# Mutating a nanobody against a bacterial DNA repair methyltransferase

The target was a bacterial methylated-DNA–protein-cysteine methyltransferase, or possibly one domain of it: MFVVDSLIGPLGVSVVEDTVVGVRFGVRPGPAGTHPAAQELAAYFAGELTEFAVPVEMPGGSEFERAVWAEIAKIPYGEMITYGAIATALGDPGAARAVGTACNHNPVPVIVPCHRVVGAGGKMVGFGGGLDRKRKLLELEARVALTRSWG

The starting binder was a nanobody (VHH): QVQLVESGGGLVQAGGSLRLSCAASESLNGMQVMGWFRQAPGPEREFVATITNLSGDTYYRNSVKGRFTISRDNAKNTVYLQMNNMKPEDTAVYYCAARRYGPDGPLRPKLYWGQGTQVTVSS

Co-folded model of the target and the binder:
Amino acid sequence: MFVVDSLIGPLGVSVVEDTVVGVRFGVRPGPAGTHPAAQELAAYFAGELTEFAVPVEMPGGSEFERAVWAEIAKIPYGEMITYGAIATALGDPGAARAVGTACNHNPVPVIVPCHRVVGAGGKMVGFGGGLDRKRKLLELEARVALTRSWG
Amino acid sequence: QVQLVESGGGLVQAGGSLRLSCAASESLNGMQVMGWFRQAPGPEREFVATITNLSGDTYYRNSVKGRFTISRDNAKNTVYLQMNNMKPEDTAVYYCAARRYGPDGPLRPKLYWGQGTQVTVSS
Repeated sequence: MFVVDSLIGPLGVSVVEDTVVGVRFGVRPGPAGTHPAAQELAAYFAGELTEFAVPVEMPGGSEFERAVWAEIAKIPYGEMITYGAIATALGDPGAARAVGTACNHNPVPVIVPCHRVVGAGGKMVGFGGGLDRKRKLLELEARVALTRSWG
Repeated sequence: QVQLVESGGGLVQAGGSLRLSCAASESLNGMQVMGWFRQAPGPEREFVATITNLSGDTYYRNSVKGRFTISRDNAKNTVYLQMNNMKPEDTAVYYCAARRYGPDGPLRPKLYWGQGTQVTVSS
């Protein structure tokens, strides 16, 4: 595991055979990494990167959780969708609560953008790093999207 | 639909100050981020400053850092751009922009622009 400093605090990044398998919030200070994910995360937090290219593997998870994480990976930078919209996309419109639980179990937050999933009416339900970090990620993306708008 | 109305533009001498206002037709709490852009003759619009809704974080184009300040007043649904130590190269039409939260599902946030207000800096 190596550490990336960010506007949401230090992030621990876990890699297996060059593939990112985990991101953890609020880790202790530790060695910087040379893996491409360190550079991509630094660029993301600088507002310079909108899509990650590093390989990711999602360890564990039920079949349902993996399906949710695959839908999360499709959410474009600067956009959001609701838990209910994911549930509907998976063919189970009553499963919004279970989608929220799956979002909280995302082993690779930030890179797999579970912060982009929100409740109706602005309710922020569950984020492994806490709602303040979720807010900061969403506002970073909104700022970058606005500054890149063509008038 | 959201309406954004800029005011406060005009003529100012180099080194002077001017404050722009952007009045929104609805609560600023519905916006993800608001900001100011400008367009001089010929070039496309360029970013000047932004302010985020929840955190209140500000971000500035490098050429205006230390001279311009973006702020907001939620009670008046208004965003301000205080421009100090103005230079002739600040001459432009200034536009307010807002990126509003989407109402449903997998929706893009909506982008709104004001009509623009002319700012002219004379030497």

Residues are numbered sequentially along each chain, without an antibody numbering scheme. All structures and binding effects described here were computed, so however plausible, they remain unmeasured predictions.

The site had two parts. One was a target helix presenting Arg135, Glu139, Ala142, Arg143, Ala145, Leu146 and Thr147. The nanobody's CDR2 gathered around Glu139, while CDR1 and the framework covered the helix further along. The other was a target loop running from Gly78 to Thr82, which lay against CDR3.

## Leucine in place of Val33

The first trial put leucine in place of Val33, in CDR1, and predicted binding was much weaker. Like valine, leucine lay against the target's Ala142, Arg143 and Leu146, but its surroundings changed. Despite some new packing nearby, the binder's Phe47 left target Thr147, and the backbones of binder Leu54 and Ser55 lost their hydrogen bonds to target Glu139. The longer side chain probably disturbed how the nanobody sat on the helix.

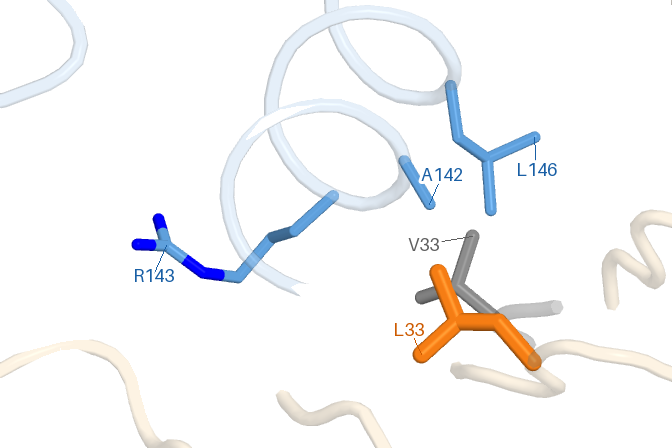
Leucine (orange) in place of Val33 (gray), with the target's Ala142, Arg143 and Leu146 in blue. In every panel, a dashed line is a polar contact in that particular model; the discussion ignores those that don't recur across predictions.

## Tyrosine in place of Ser55

With tyrosine in place of Ser55, in CDR2, predicted binding was about the same. Serine had hydrogen-bonded to target Glu139 through both its side chain and its backbone. Tyrosine kept only the backbone bond, but it reached the target's Asp132 with a new hydrogen bond and rested against Arg135 and Lys136. Elsewhere, binder Arg99 lost touch with target Leu146. Gains and losses apparently cancelled, and the serine stayed.

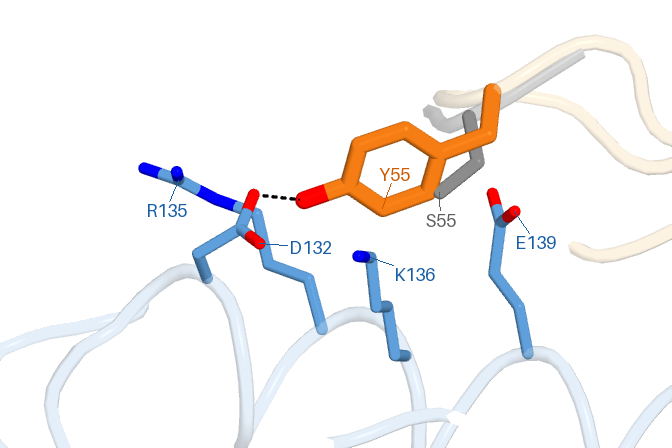
Tyrosine in place of Ser55, with target Asp132, Arg135, Lys136 and Glu139.

## Tyrosine in place of Val33

Tyrosine in place of Val33 was expected to reduce affinity sharply. The complex could not be modelled reliably, so there were no new contacts to interpret. A plausible reading is that an aromatic ring is too large for the space valine filled against target Ala142, Arg143 and Leu146.

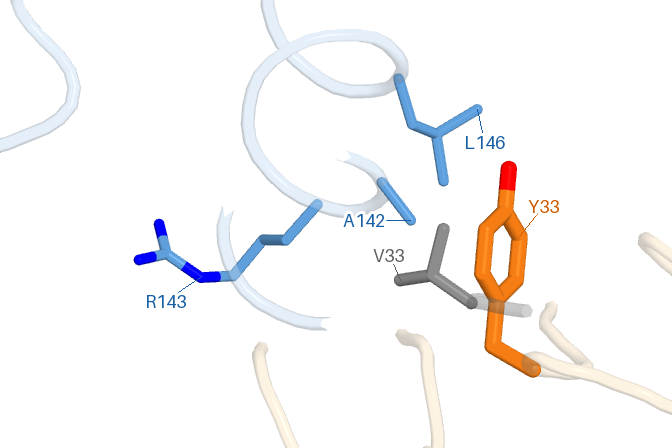
Tyrosine in place of Val33, with target Ala142, Arg143 and Leu146.

## Tyrosine in place of Thr50

Predicted binding was weaker with tyrosine in place of Thr50. This CDR2 threonine had only grazed the target helix. Tyrosine lay against target Arg143 and Leu146 and hydrogen-bonded to Thr147 and the backbone of Arg143. However, binder Phe47 lost its contact with Thr147, and the salt bridge from binder Arg108 to target Glu79 disappeared. The ring seems to have won its contacts at the expense of existing ones.

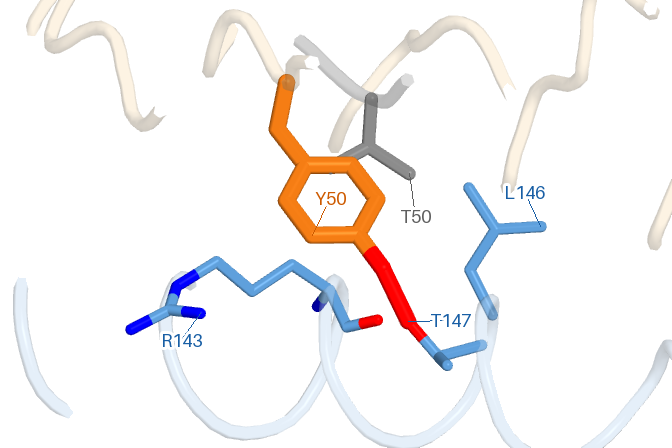
Tyrosine in place of Thr50, with target Arg143, Leu146 and Thr147.

## Glutamine in place of Pro109

Glutamine in place of Pro109, in CDR3, was expected to reduce affinity. Proline had rested against target Glu79, whereas glutamine merely brushed Gly78 and Glu79. The neighbouring binder Arg108 lost its salt bridge to Glu79, and binder Arg99 came away from target Ala145. Proline restricts the backbone, so it may have been holding CDR3 in a shape that suited the target.

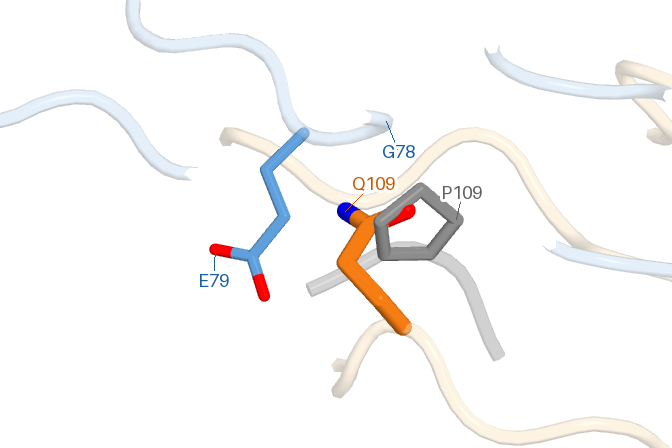
Glutamine in place of Pro109, with target Gly78 and Glu79.

## Tyrosine in place of Gly105

Putting tyrosine in place of Gly105 left predicted affinity essentially unchanged. This CDR3 glycine had been in marginal contact with target Thr82, and the ring found new packing against Ile81 and Ala85. There was evidently room for it, but the contacts do not explain why it brought no benefit. The glycine was retained.

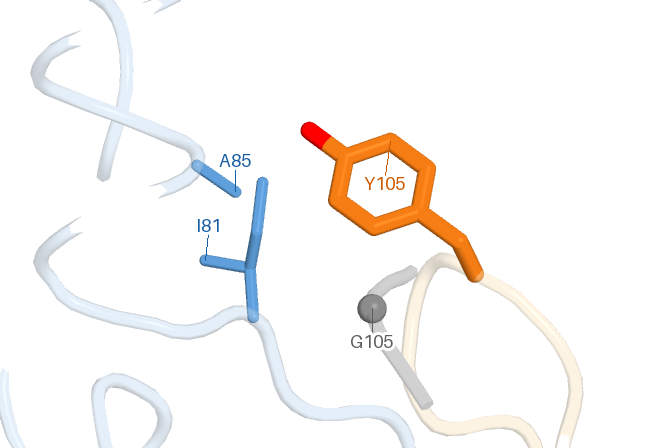
Tyrosine in place of Gly105, with target Ile81 and Ala85 and the old binder laid onto the new pose.

## Asparagine in place of Ser55

Asparagine in place of Ser55 weakened predicted binding. Its side chain still hydrogen-bonded to target Glu139, and binder Arg99 gained a contact with target Ala142, but the backbone bond from position 55 to Glu139 was gone. Tyrosine had kept that bond at no overall cost, which suggests that it mattered more than the side-chain bond.

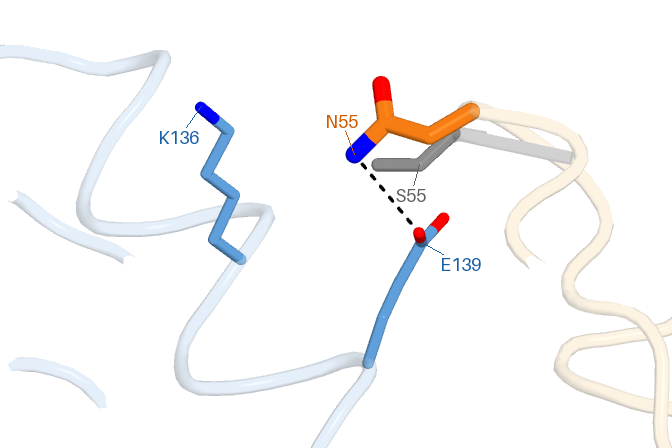
Asparagine in place of Ser55, with target Lys136 and Glu139.

## Leucine in place of Arg99

Leucine in place of Arg99, in CDR3, was expected to enhance affinity. Arginine had lain across target Ala145 and Leu146 and hydrogen-bonded to the backbone of Gly78. Leucine kept both helix contacts and added Ala142, which binder Gln32 relinquished. Meanwhile, binder Tyr101 settled against Gly78 and took over the hydrogen bond to its backbone.

Two alanines and a leucine make a nonpolar patch, and a hydrocarbon side chain probably suits it better than a charged one, particularly when a neighbour can supply the lost polar contact. This became the best design so far, and Leu99 was carried forward.

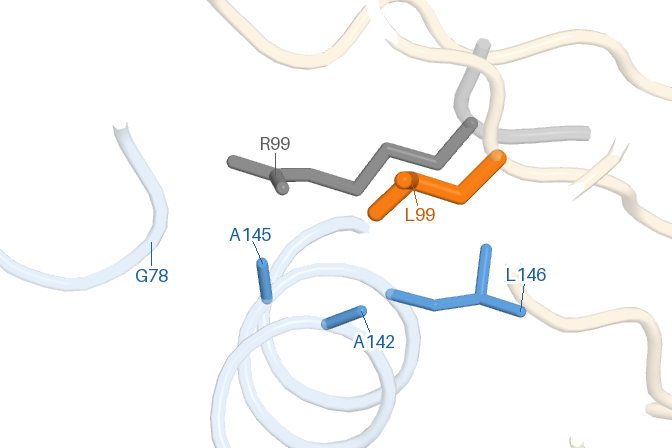
Leucine in place of Arg99, with target Gly78, Ala142, Ala145 and Leu146.

## Glycine in place of Val33

Predicted binding fell steeply with glycine in place of Val33. As with tyrosine, no dependable arrangement of the complex emerged. Removing the side chain presumably left a gap over target Ala142, Arg143 and Leu146. With both larger and smaller residues faring badly, the position appeared to need something very close to valine's size and shape.

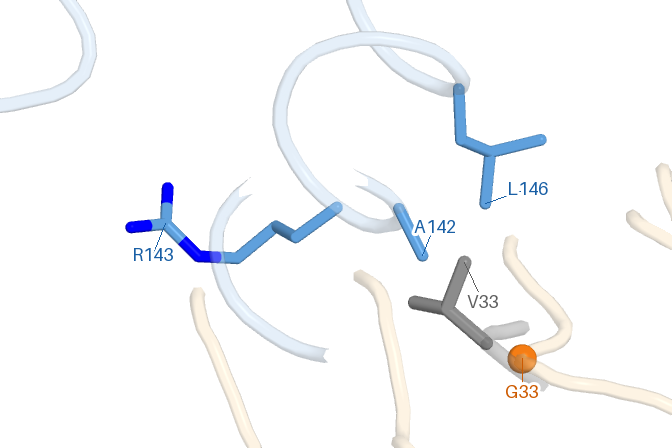
Glycine in place of Val33, with target Ala142, Arg143 and Leu146.

## Glycine in place of Pro109

Glycine in place of Pro109 made predicted binding far weaker. In the best design so far, proline only skimmed target Gly78 and Glu79, and glycine made no consistent contact at all. The nanobody shifted on the target. Its Gln32 and Asn53 gained contacts with the helix, but Leu99 left target Ala145 and Leu146, and Tyr101 lost its bond to target Gly78. So much disruption from a residue with so little direct contact supports the idea that proline braced CDR3.

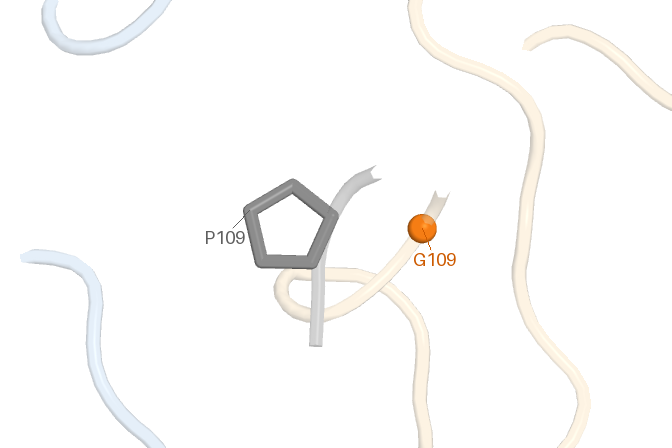
Glycine in place of Pro109, with the old binder laid onto the new pose and no target residue close enough to draw.

## Aspartate in place of Ser55

Aspartate in place of Ser55 was expected to reduce affinity greatly. It formed a salt bridge with target Arg135 but gave up both the backbone and side-chain hydrogen bonds to Glu139. An aspartate side chain cannot normally donate a hydrogen bond, and its negative charge was probably unwelcome beside the glutamate. The salt bridge did not compensate.

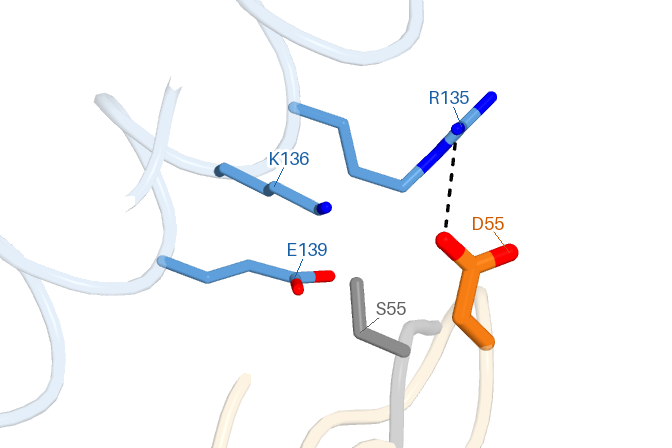
Aspartate in place of Ser55, with target Arg135, Lys136 and Glu139.

## Glycine in place of Asp104

With glycine in place of Asp104, in CDR3, predicted binding was stronger. Neither residue made lasting contact with the target, and the only gain was that binder Gln32 returned to target Ala142. The contacts explain little here, although removing a charge or allowing an easier turn in the loop could have helped. Gly104 joined Leu99 in the best design so far.

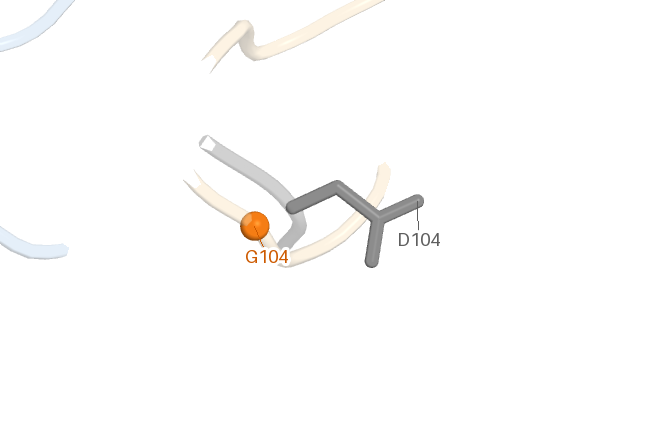
Glycine in place of Asp104, with no target residue close enough to draw.

## Asparagine in place of Ser55, alongside Leu99 and Gly104

Asparagine in place of Ser55, tried in this new background, gave much weaker predicted binding. This time it made no hydrogen bond to target Glu139 and simply leaned on Arg135, while binder Gln32 lost its contact with target Ala142. Losing the side-chain bond as well as the backbone bond may explain why the penalty was larger than before.

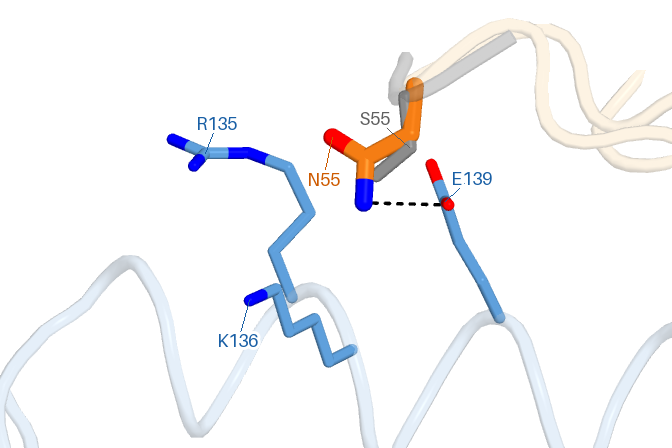
Asparagine in place of Ser55, with target Arg135, Lys136 and Glu139.

## Isoleucine in place of Ser55

Isoleucine in place of Ser55 was expected to leave affinity much as it was. Its side chain cannot hydrogen-bond, but it lay against target Arg135, Lys136 and Glu139, and the backbone bond to Glu139 survived. Binder Asn53 added a backbone bond to that glutamate, binder Leu54 packed against it, and binder Asp57 no longer held a like charge close by.

The serine stayed, but the pattern was informative. Replacements that preserved the backbone bond from position 55 were tolerated, and those that lost it weakened predicted binding.

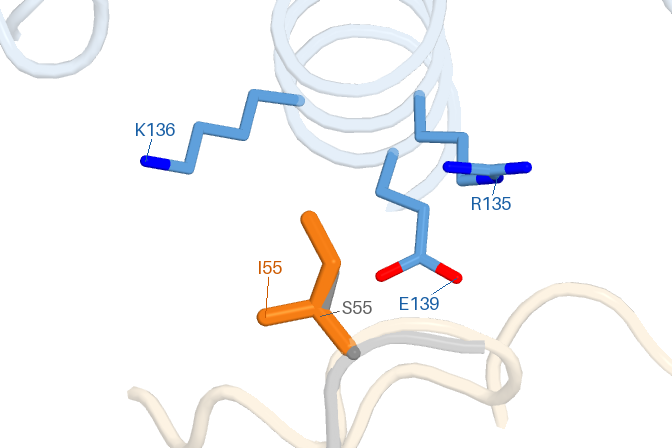
Isoleucine in place of Ser55, with target Arg135, Lys136 and Glu139.

## Asparagine in place of Thr52

Asparagine in place of Thr52, in CDR2, lowered predicted affinity. Threonine had hydrogen-bonded to target Glu139, whereas asparagine only touched it. Binder Leu54 also lost its backbone bond to Glu139 and its contact with target Arg135. The short hydroxyl side chain probably positioned the glutamate and the loop together in a way the longer amide could not.

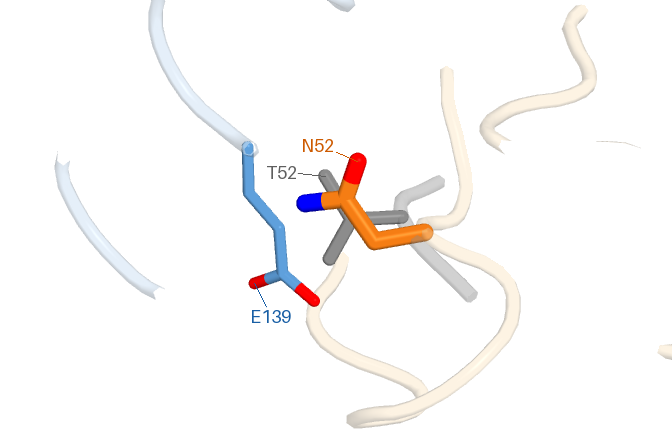
Asparagine in place of Thr52, with target Glu139.

## Tyrosine in place of Leu111

Predicted binding hardly changed with tyrosine in place of Leu111. This CDR3 leucine had just reached target Leu146 and Ser149, and tyrosine made fuller contact with both and with Ala145. Binder Thr50 gained a contact with target Arg143, but Leu99 lost Ala145. The ring may partly have taken over surface that was already covered, and it was not kept.

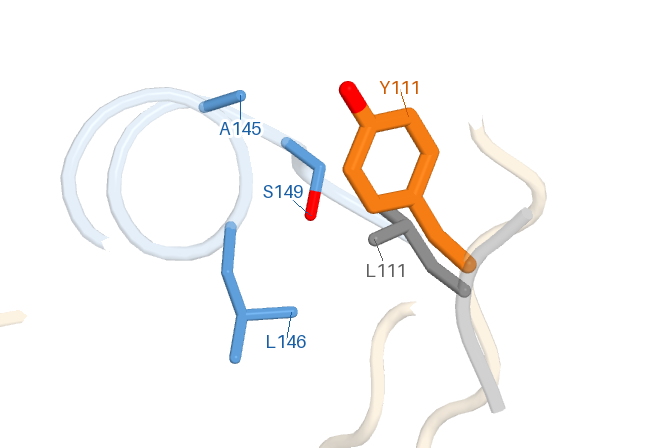
Tyrosine in place of Leu111, with target Ala145, Leu146 and Ser149.

## Histidine in place of Pro106

Histidine in place of Pro106, in CDR3, was expected to enhance affinity. By this stage the proline had only a slight contact with target Met80. Histidine hydrogen-bonded to target Glu79 and lay against Ile81, with no contacts lost elsewhere. Its ring offers both a hydrogen-bond donor and a flat packing face, which probably suited a loop with acidic and hydrophobic residues so close together. The mutation was kept.

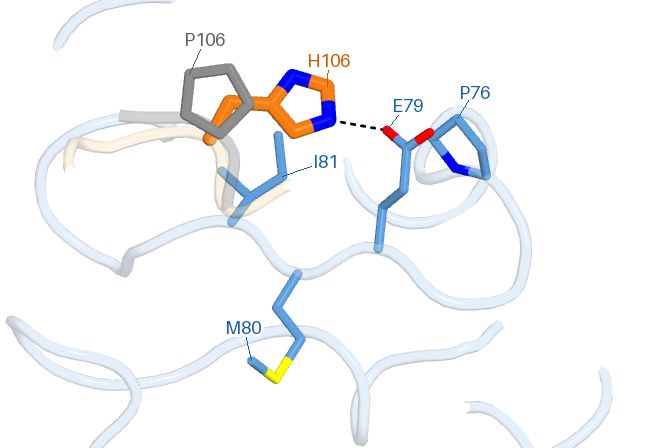
Histidine in place of Pro106, with target Pro76, Glu79, Met80 and Ile81.

## The resulting design

The best design overall had leucine in place of Arg99, glycine in place of Asp104 and histidine in place of Pro106: QVQLVESGGGLVQAGGSLRLSCAASESLNGMQVMGWFRQAPGPEREFVATITNLSGDTYYRNSVKGRFTISRDNAKNTVYLQMNNMKPEDTAVYYCAALRYGPGGHLRPKLYWGQGTQVTVSS

All three mutations lay in CDR3. Predicted binding was much stronger than at the start, and the interface was modelled with confidence.

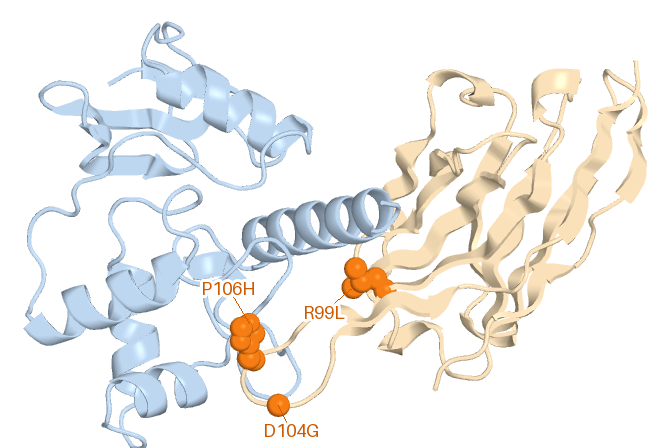
The whole final complex, with the target in pale blue, the binder in pale orange and the side chains that differ from the start as orange spheres.

## What this target wants from a binder

Over the target's Ala142, Ala145 and Leu146, the predictions favor closely fitting nonpolar side chains, namely valine at binder position 33 and leucine at 99. Framework Phe37, Phe47 and Trp113 extended this cover toward target Thr147 and Trp150, though they were never varied.

At target Glu139, the predictions favor hydrogen-bond donors from CDR2: the hydroxyl of Thr52 and the backbones of residues 54 and 55. Serine, tyrosine and isoleucine all served at 55, while asparagine and aspartate are best avoided.

Along the target loop, the favored arrangement has binder Tyr101 bonded to Gly78, and binder His106 and Arg108 engaging Glu79. In the final model, binder Gly105 and Leu107 also paired backbone to backbone with target Thr82 and Met80. Glycine at 104 and proline at 109 are preferred, probably for their effects on CDR3 itself.

The predictions argue against resizing Val33, replacing Pro109 or adding bulk simply to make more contact. Tyrosine at binder positions 105 and 111 brought no predicted gain, and at 50 it weakened predicted binding while established contacts were lost.